User: The target is a PAS domain-containing protein from Nitrospinaceae, possibly just one domain of it: MIGPLIPNDTPKSPTPAIPTNASTNVIYADKDLNIQYMNPACEKTLKTLEQYLPVKVDEILGKSIDIFHQNPAHQRKILADHRNLPHQVITQLGPKKIYILVSVIYDNKQDYLGLRLSWSVVTEK

The starting design is a 65-residue minibinder: NEPEFESEEEAYAILKIMAHSLRKLARQIANGEGDARELRRRYRRLLRNFRQALRQYRRMLRRRQ

Co-folded model of the target and the binder:
């Protein structure tokens, strides 16, 4: 066994900062398409739609982005090819139409990290 | 000479993903899953990138007055 595998300074969460200027609903997912971050706007909006979700909002972190898609296999196929990104999706969550923009995210050395999903409830008549 | 993050929120989210990936790599190494040498190389690179990104994030927080 090698010594400590991860230094104790690897945070589960960075030192908190007050979110600034974040007005849209945003989700960040890792390479396996599992949700690792939701901004406060996203959590608030999802609480209003919680009855239509397969899990409670408090249980979303760590789950697959599939919980938000009617046809997950189709979406995963599109997202697997980064040439399709950024990709726009209009889908349904309960009675609401949801607009989603999916883009690739990179770390500070341009290594692929996962996906950013920015989304909003579409206002309709 | 590192690219700056576009926002504090983005920086925070990226750091969370990097930290999660580091924990996953460490678990794989501890469990003997896969090629240990390759996994340790990936872990060291990601840890270096994470430390650099964390310094950048802390600088962003200090510039807010």
């Amino acid at each position: 066994m090698i010594g400590p595998l991860i230094p104790n300074d690897t945070p589960k969460s960075p030192t908190p900062a007050i979110p600034t200027n974040a007005s849209t609903n945003v989700i960040y997912a890792d390479k396996d398409l599992n949700i690792q971050y939701m901004n406060p706007a996203c959590e608030k909006t999802l609480k209003t739609l919680e009855q239509y979700l397969p899990v409670k909002v408090d249980e979303i972190l760590g789950k697959s982005i599939d919980i938000f898609h009617q046809n997950p296999a189709h979406q995963r196929k599109i997202l697997a090819d980064h040439r399709n990104l950024p990709h726009q999706v209009i889908t349904q969550l309960g009675p609401k139409k949801i607009y989603i923009l999916v883009s690739v995210i990179y770390d500070n050395k341009q290594d692929y990290l996962g996906l950013r999903l920015s989304w909003s409830v579409v206002t309709e008549k | 000479n590192e690219p700056e993050f576009e926002s504090e929120e983005e920086a925070y989210a990226i750091l969370k993903i990097m930290a999660h990936s580091l924990r996953k790599l460490a678990r794989q190494i501890a469990n003997g899953e896969g090629d240990a040498r390759e996994l340790r190389r990936r872990y060291r690179r990601l840890l270096r990138n994470f430390r650099q990104a964390l310094r950048q994030y802390r600088r962003m927080l200090r510039r807010r007055q």

Where do they meet?

Reply: The binder's first helix lies across the target's strands at Y28, D30, Q36, Y37 and L113. Its second helix reaches target loops at L5, P7, D107 and D111. All structures and binding effects here are computed predictions, not measurements.

User: The first design changes A to N at position 13, K to E at 16, Y to R at 43 and L to P at 47. Binder A13 touches target Y28 and Y37; the others touch target Y37, L5 and P7, respectively. Is it correct to say that it outperforms the start?

Reply: Incorrect; it is predicted to underperform badly, with no reliable binding pose. Proline may disrupt the second helix, but no single mutation can be blamed.

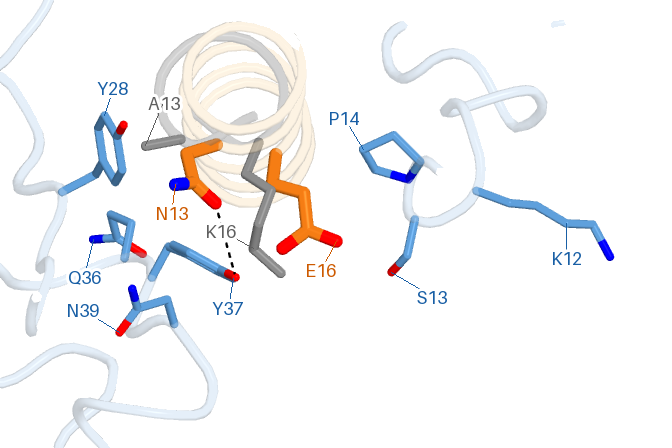
A to N at position 13 and K to E at 16 near target Y28 and Y37, with old side chains gray, new ones orange and target residues blue. Dashes in these pictures mark polar contacts in a single prediction; the description keeps to bonds found in a majority of the models.

User: Next come Y to F at position 12, A to F at 13, H to I at 20 and K to I at 24. The first two positions cover target P14, Y28 and Y37, the others target D30, Q36 and D32. True or false: this binds less well than the start.

Reply: True, far less well in the prediction, and no dependable pose emerges. Hydrophobic side chains may suit the target's aspartates poorly, though the four effects can't be separated.

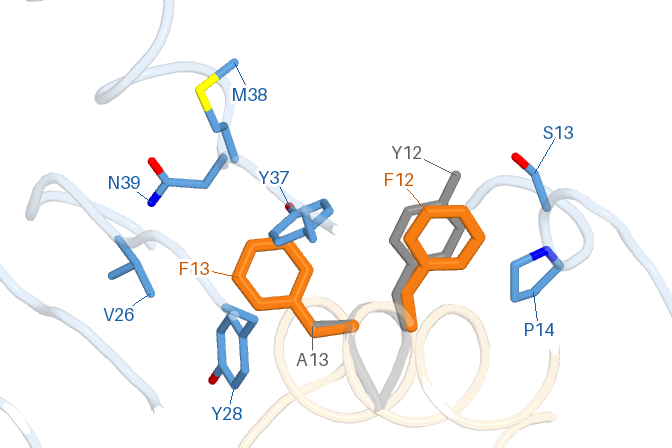
A to F at position 13 and Y to F at 12, overlaid on the earlier pose near target P14, Y28 and Y37.

User: Binder N49, on the second helix, hydrogen-bonds to target D107. Gain, loss or no change from N to S at position 49?

Reply: A predicted gain, making this the running best. Serine bonds to both target D107 and N108, the pose shifts, and binder R45 meets target K109. The shorter side chain probably lets this loop sit closer.

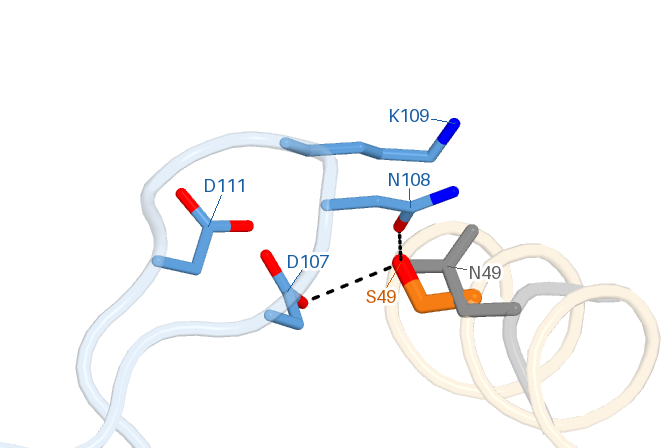
N to S at position 49, beside target D107 and N108.

User: Binder I17 nestles among target Y28, D30, Q36 and L113. Could you check whether I to E at position 17 gives the target a stronger partner?

Reply: No, a much weaker one is expected, without a credible pose. Burying a carboxylate strips away its water, and nearby target D30 probably repels it too.

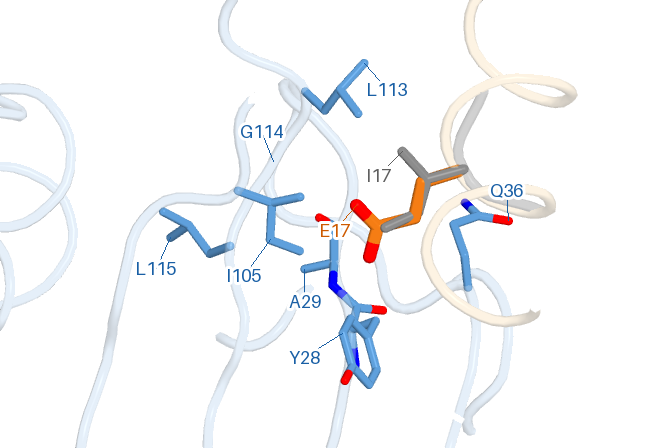
I to E at position 17, overlaid on the earlier pose near target Y28, Q36 and L113.

User: Binder A13 rests against target Y28 and Y37. Would A to F at position 13, alone, bind less well than the running best?

Reply: Yes, far less well by prediction. The binder can't be placed reliably, which suggests there is room for a methyl group by those tyrosines but not for a ring.

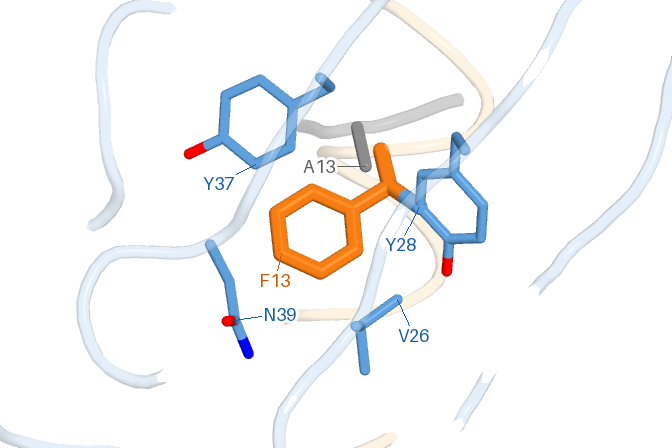
A to F at position 13, beside target Y28 and Y37.

User: Binder E9 touches target P19 and N39 and hydrogen-bonds to target Y37. Is the design with E to D at position 9 tighter or looser?

Reply: Looser, as modelled. Aspartate keeps the bond to target Y37 but loses the other two contacts. It has the same charge and one less carbon, so reach seems to matter.

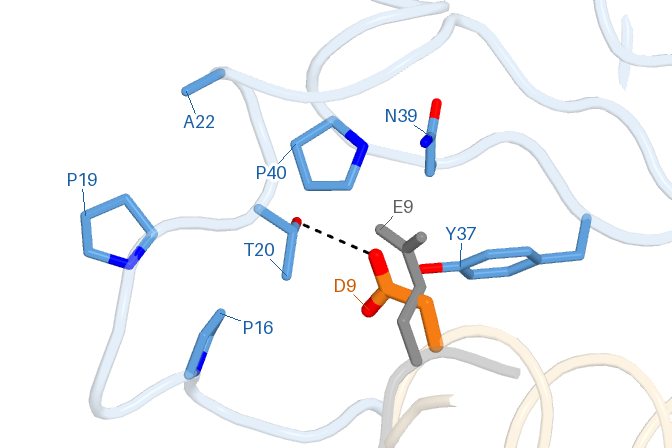
E to D at position 9, near target P19, Y37 and N39.

User: Binder E10 leans on target Y28. Is it correct that E to R at position 10 outperforms the running best?

Reply: Correct; it is predicted to bind better and is carried forward. Arginine still touches target Y28, and binder F5 picks up target P19. These contacts don't clearly explain why reversing the charge helps.

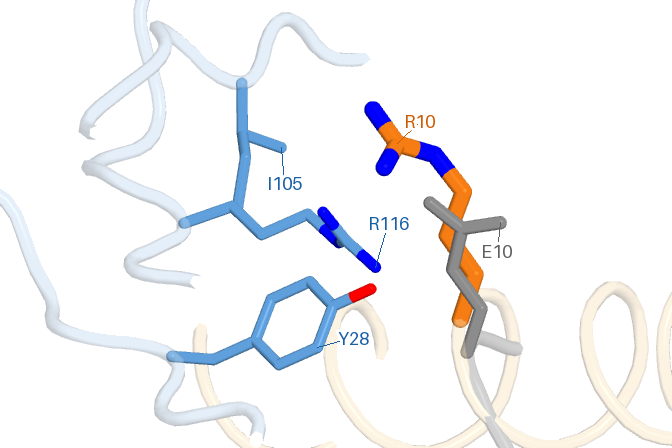
E to R at position 10, near target Y28 and R116.

User: Now take Y to L at position 12, R to V at 40, F to R at 50 and L to K at 54. Binder Y12 lines target P11 through P14 and Y37, while the others touch the target's N-terminal stretch from I2 to P11. True or false: binding falls below the running best.

Reply: True, predicted binding falls far below, and the pose is uncertain. Putting charges where hydrophobic residues met target prolines may contribute, but no mutation is isolated.

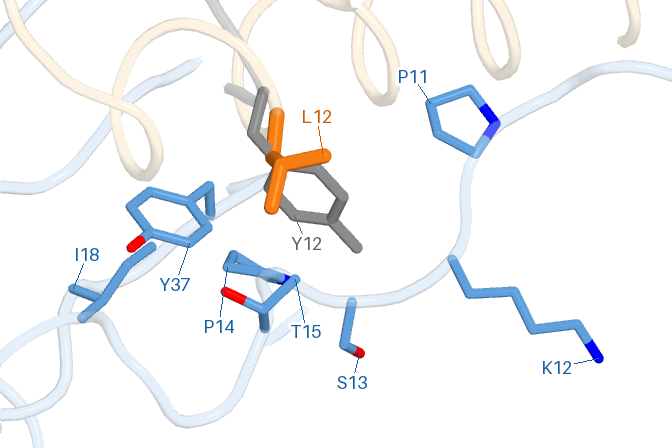
Y to L at position 12, overlaid on the earlier pose near target P11, P14 and Y37.

User: Binder K24 forms a salt bridge with target D32. Gain, loss or no change from K to L at position 24?

Reply: A large computed loss. The binder adopts a different pose, with leucine against target K31. The lost charge pair probably helps hold the first helix in register.

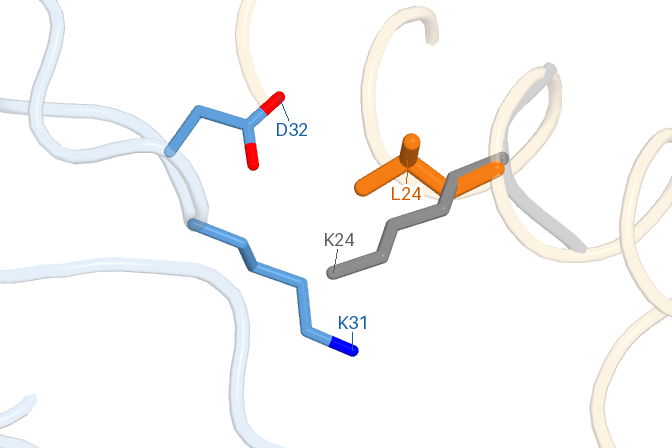
K to L at position 24 near target K31 and D32, with the old binder overlaid on the new pose.

User: Binder E9 now touches target Y37 and hydrogen-bonds to target N39. Does Y in its place, E to Y at position 9, make a stronger partner?

Reply: No, a far weaker one is predicted, with no trustworthy pose. Together with the aspartate result, this suggests the site prefers a slender, flexible side chain of glutamate's length.

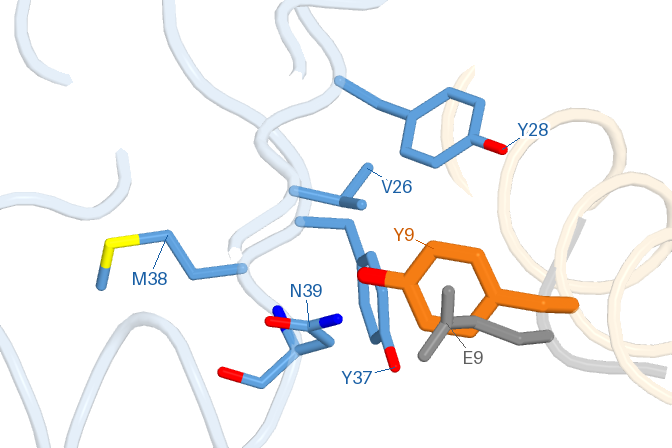
E to Y at position 9, overlaid on the earlier pose near target Y37 and N39.

User: Another design combines F to Q at position 5, I to L at 17, F to Y at 50 and R to M at 64. Binder F5 touches target I18, P19 and A22; binder I17 sits by target Y28 and L113; binder F50 lines target P7 and D9 through P11; binder R64 has no lasting contact. Would it bind less well?

Reply: No, it is predicted to bind better and becomes the running best. Binder L17 keeps most of isoleucine's neighbours, Y50 retains only target P7, and binder Q5 and M64 make no stable contact. As the pose shifts, binder L15, H20 and L61 gain target T10, D30 and P14, respectively, while binder R10 leaves target Y28 and binder Y12 leaves target P14. The reseating may explain the gain, but credit belongs to the whole set.

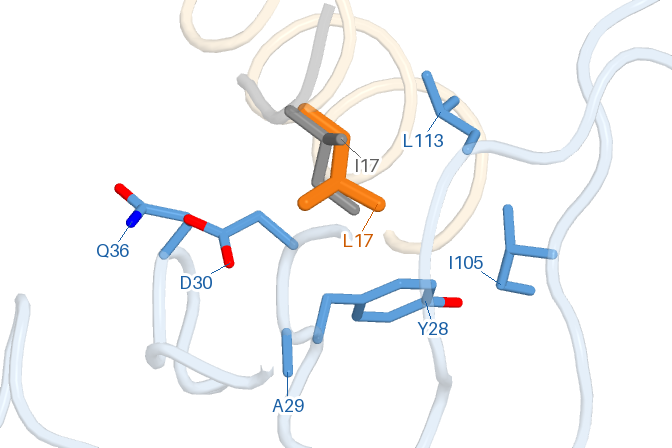
I to L at position 17, among target Y28, D30, Q36 and L113.

User: Binder R10 now sits near another positive charge, target R116. Is the design with R to N at position 10 tighter or looser?

Reply: Looser, by prediction. Asparagine hydrogen-bonds to target Y28, but binder E9 and L15 lose their packing against target Y37 and T10. Those losses may outweigh the new bond and the contacts gained with target S13 and I2.

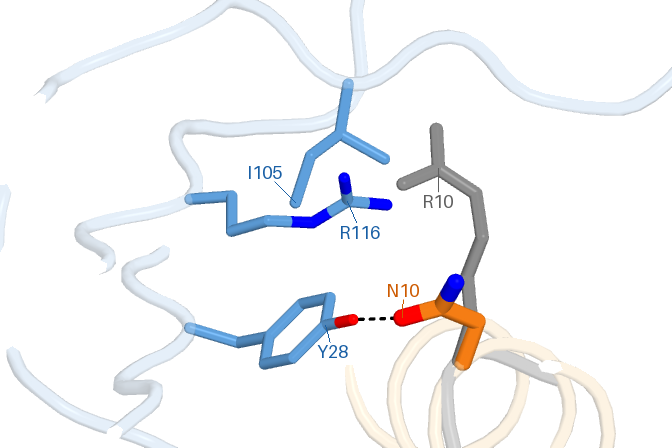
R to N at position 10, near target Y28 and R116.

User: Binder R48 likewise lies near a positive charge, target K109. Is it correct that R to E at position 48 outperforms the running best?

Reply: Incorrect; predicted performance is on par, so arginine stays. Glutamate does form a salt bridge with target K109, but competition from water may leave little net benefit.

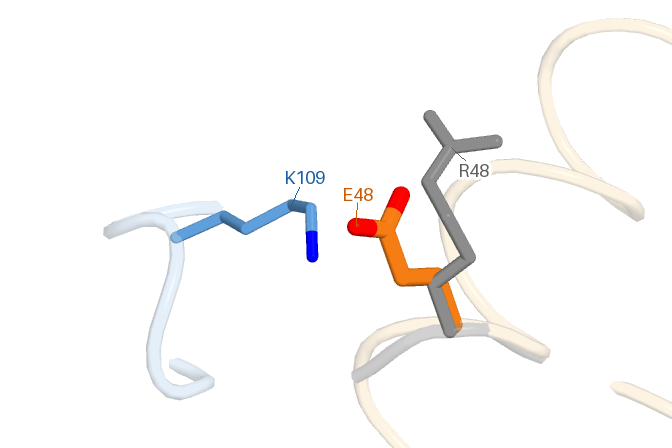
R to E at position 48, beside target K109.

User: Binder I14 contacts target I105. True or false: with I to A at position 14, the binder no longer matches the running best.

Reply: True; it is expected to bind far less well, and no convincing pose remains. Alanine is probably too short to cover this hydrophobic spot on the strands.

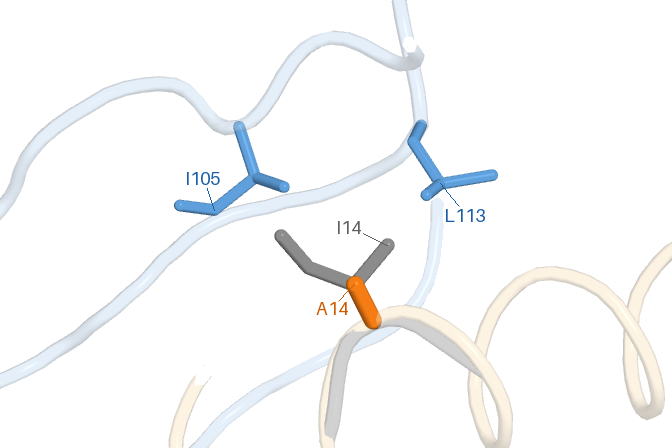
I to A at position 14, overlaid on the earlier pose near target I105 and L113.

User: Consider E to D at position 6, Y to F at 12, L to F at 17 and S to A at 49. In that order, the old residues graze target S23, touch target T10, P11 and Y37, sit by target Y28 and L113, and hydrogen-bond to target N108. Gain, loss or no change?

Reply: A large predicted loss. Binder D6 has no lasting contact, F12 moves to target K12 and S13, and binder F17 adds target A29 and I105. Binder A49 only brushes target D107, and binder E9 loses target Y37 and N39. Extra packing apparently fails to repay the lost hydrogen bonds, though individual effects are unresolved.

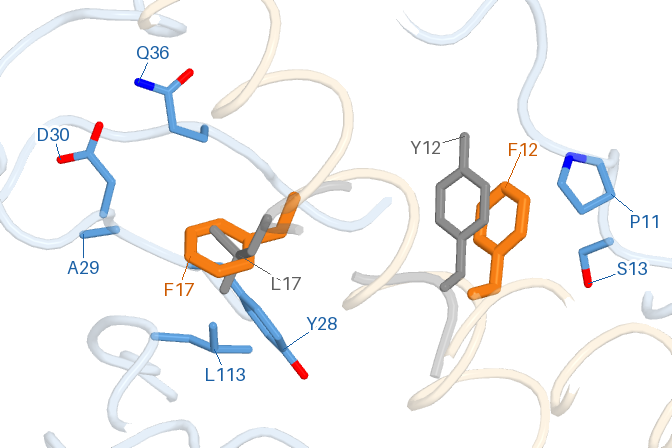
L to F at position 17 and Y to F at 12, near target P11, S13, Y28 and L113.

User: What about Y to F at position 12, R to I at 45, R to G at 51 and Q to N at 52? Binder Y12 touches target T10, P11 and Y37, binder R45 pairs with target D111, binder R51 has no regular partner, and binder Q52 bonds to target N108. Could you check whether this is a stronger partner?

Reply: It is a much weaker one in the prediction, lacking a reliable pose. Losing a salt bridge and loosening the helix with glycine could both contribute.

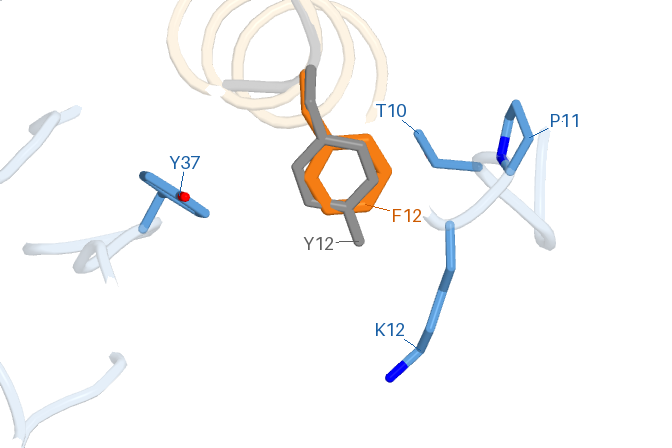
Y to F at position 12, overlaid on the earlier pose near target T10, P11 and Y37.

User: Binder Y57 rests on target P11. Would Y to F at position 57 bind less well?

Reply: Yes, far less well as computed, with the pose left uncertain. Only a hydroxyl is removed, and the packing contact doesn't explain so large an effect.

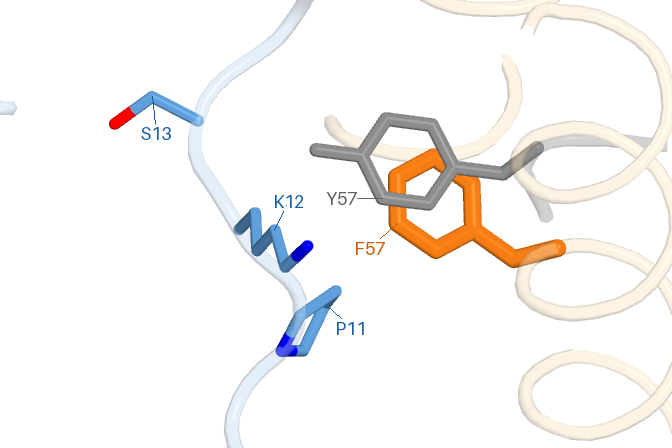
Y to F at position 57, near target P11, K12 and S13.

User: Binder Y43 hydrogen-bonds to the backbone of target L5. Is the design with Y to F at position 43 tighter or looser?

Reply: Neither; predicted affinity about matches the running best, which keeps its tyrosine. Phenylalanine settles against target I6, perhaps making up for the lost bond.

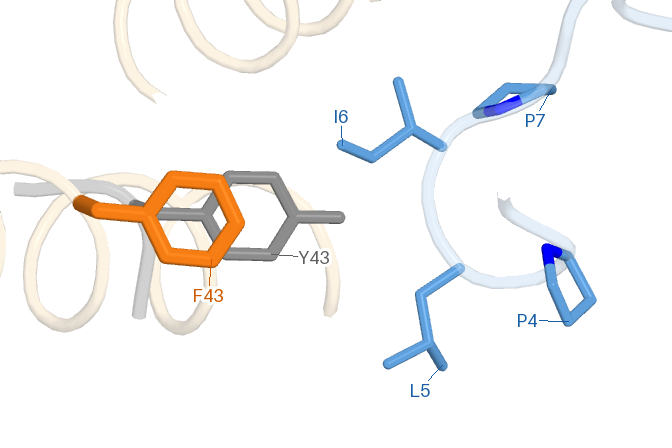
Y to F at position 43, near target L5 and I6.

User: Which design is best overall, and what does this target want?

Reply: The best carries F to Q at position 5, E to R at 10, I to L at 17, N to S at 49, F to Y at 50 and R to M at 64. It is predicted to bind far better than the start, with a confidently modelled interface: NEPEQESEERAYAILKLMAHSLRKLARQIANGEGDARELRRRYRRLLRSYRQALRQYRRMLRRMQ

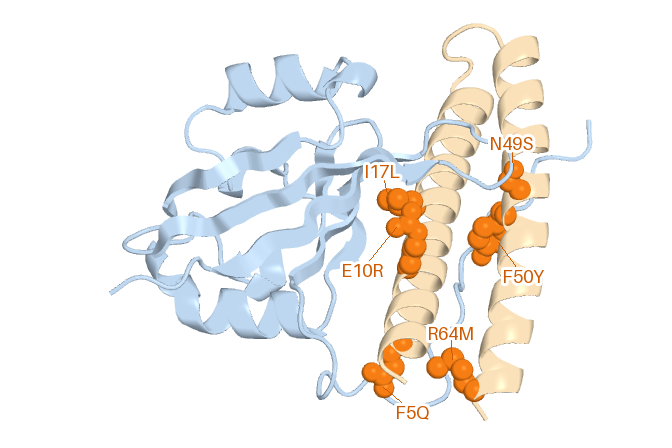
The final complex, with the target pale blue, the binder pale orange and side chains that differ from the start as orange spheres.

On the binder's first helix, the predictions favor a closely fitted hydrophobic centre: small A13 against target Y28 and Y37, bulkier I14 on target I105, and leucine or isoleucine at 17 by target L113. Around it they favor long charged side chains: binder E9 reaching target N39, binder K24 pairing with target D32, and arginine at 10, for unclear reasons.

On the second helix, they favor a small hydrogen-bonding serine at 49 by target N108 and tyrosine at 57 on target P11. Binder Y12, H20 and R45 also line the interface, but their separate contributions are unknown. Binder positions 43 and 48 tolerate phenylalanine and glutamate, respectively.

The predictions argue against bulk at binder position 13, a negative charge at 17, shortening 9 or 14, a ring at 9, and removing the charge at 24 or the hydroxyl at 57.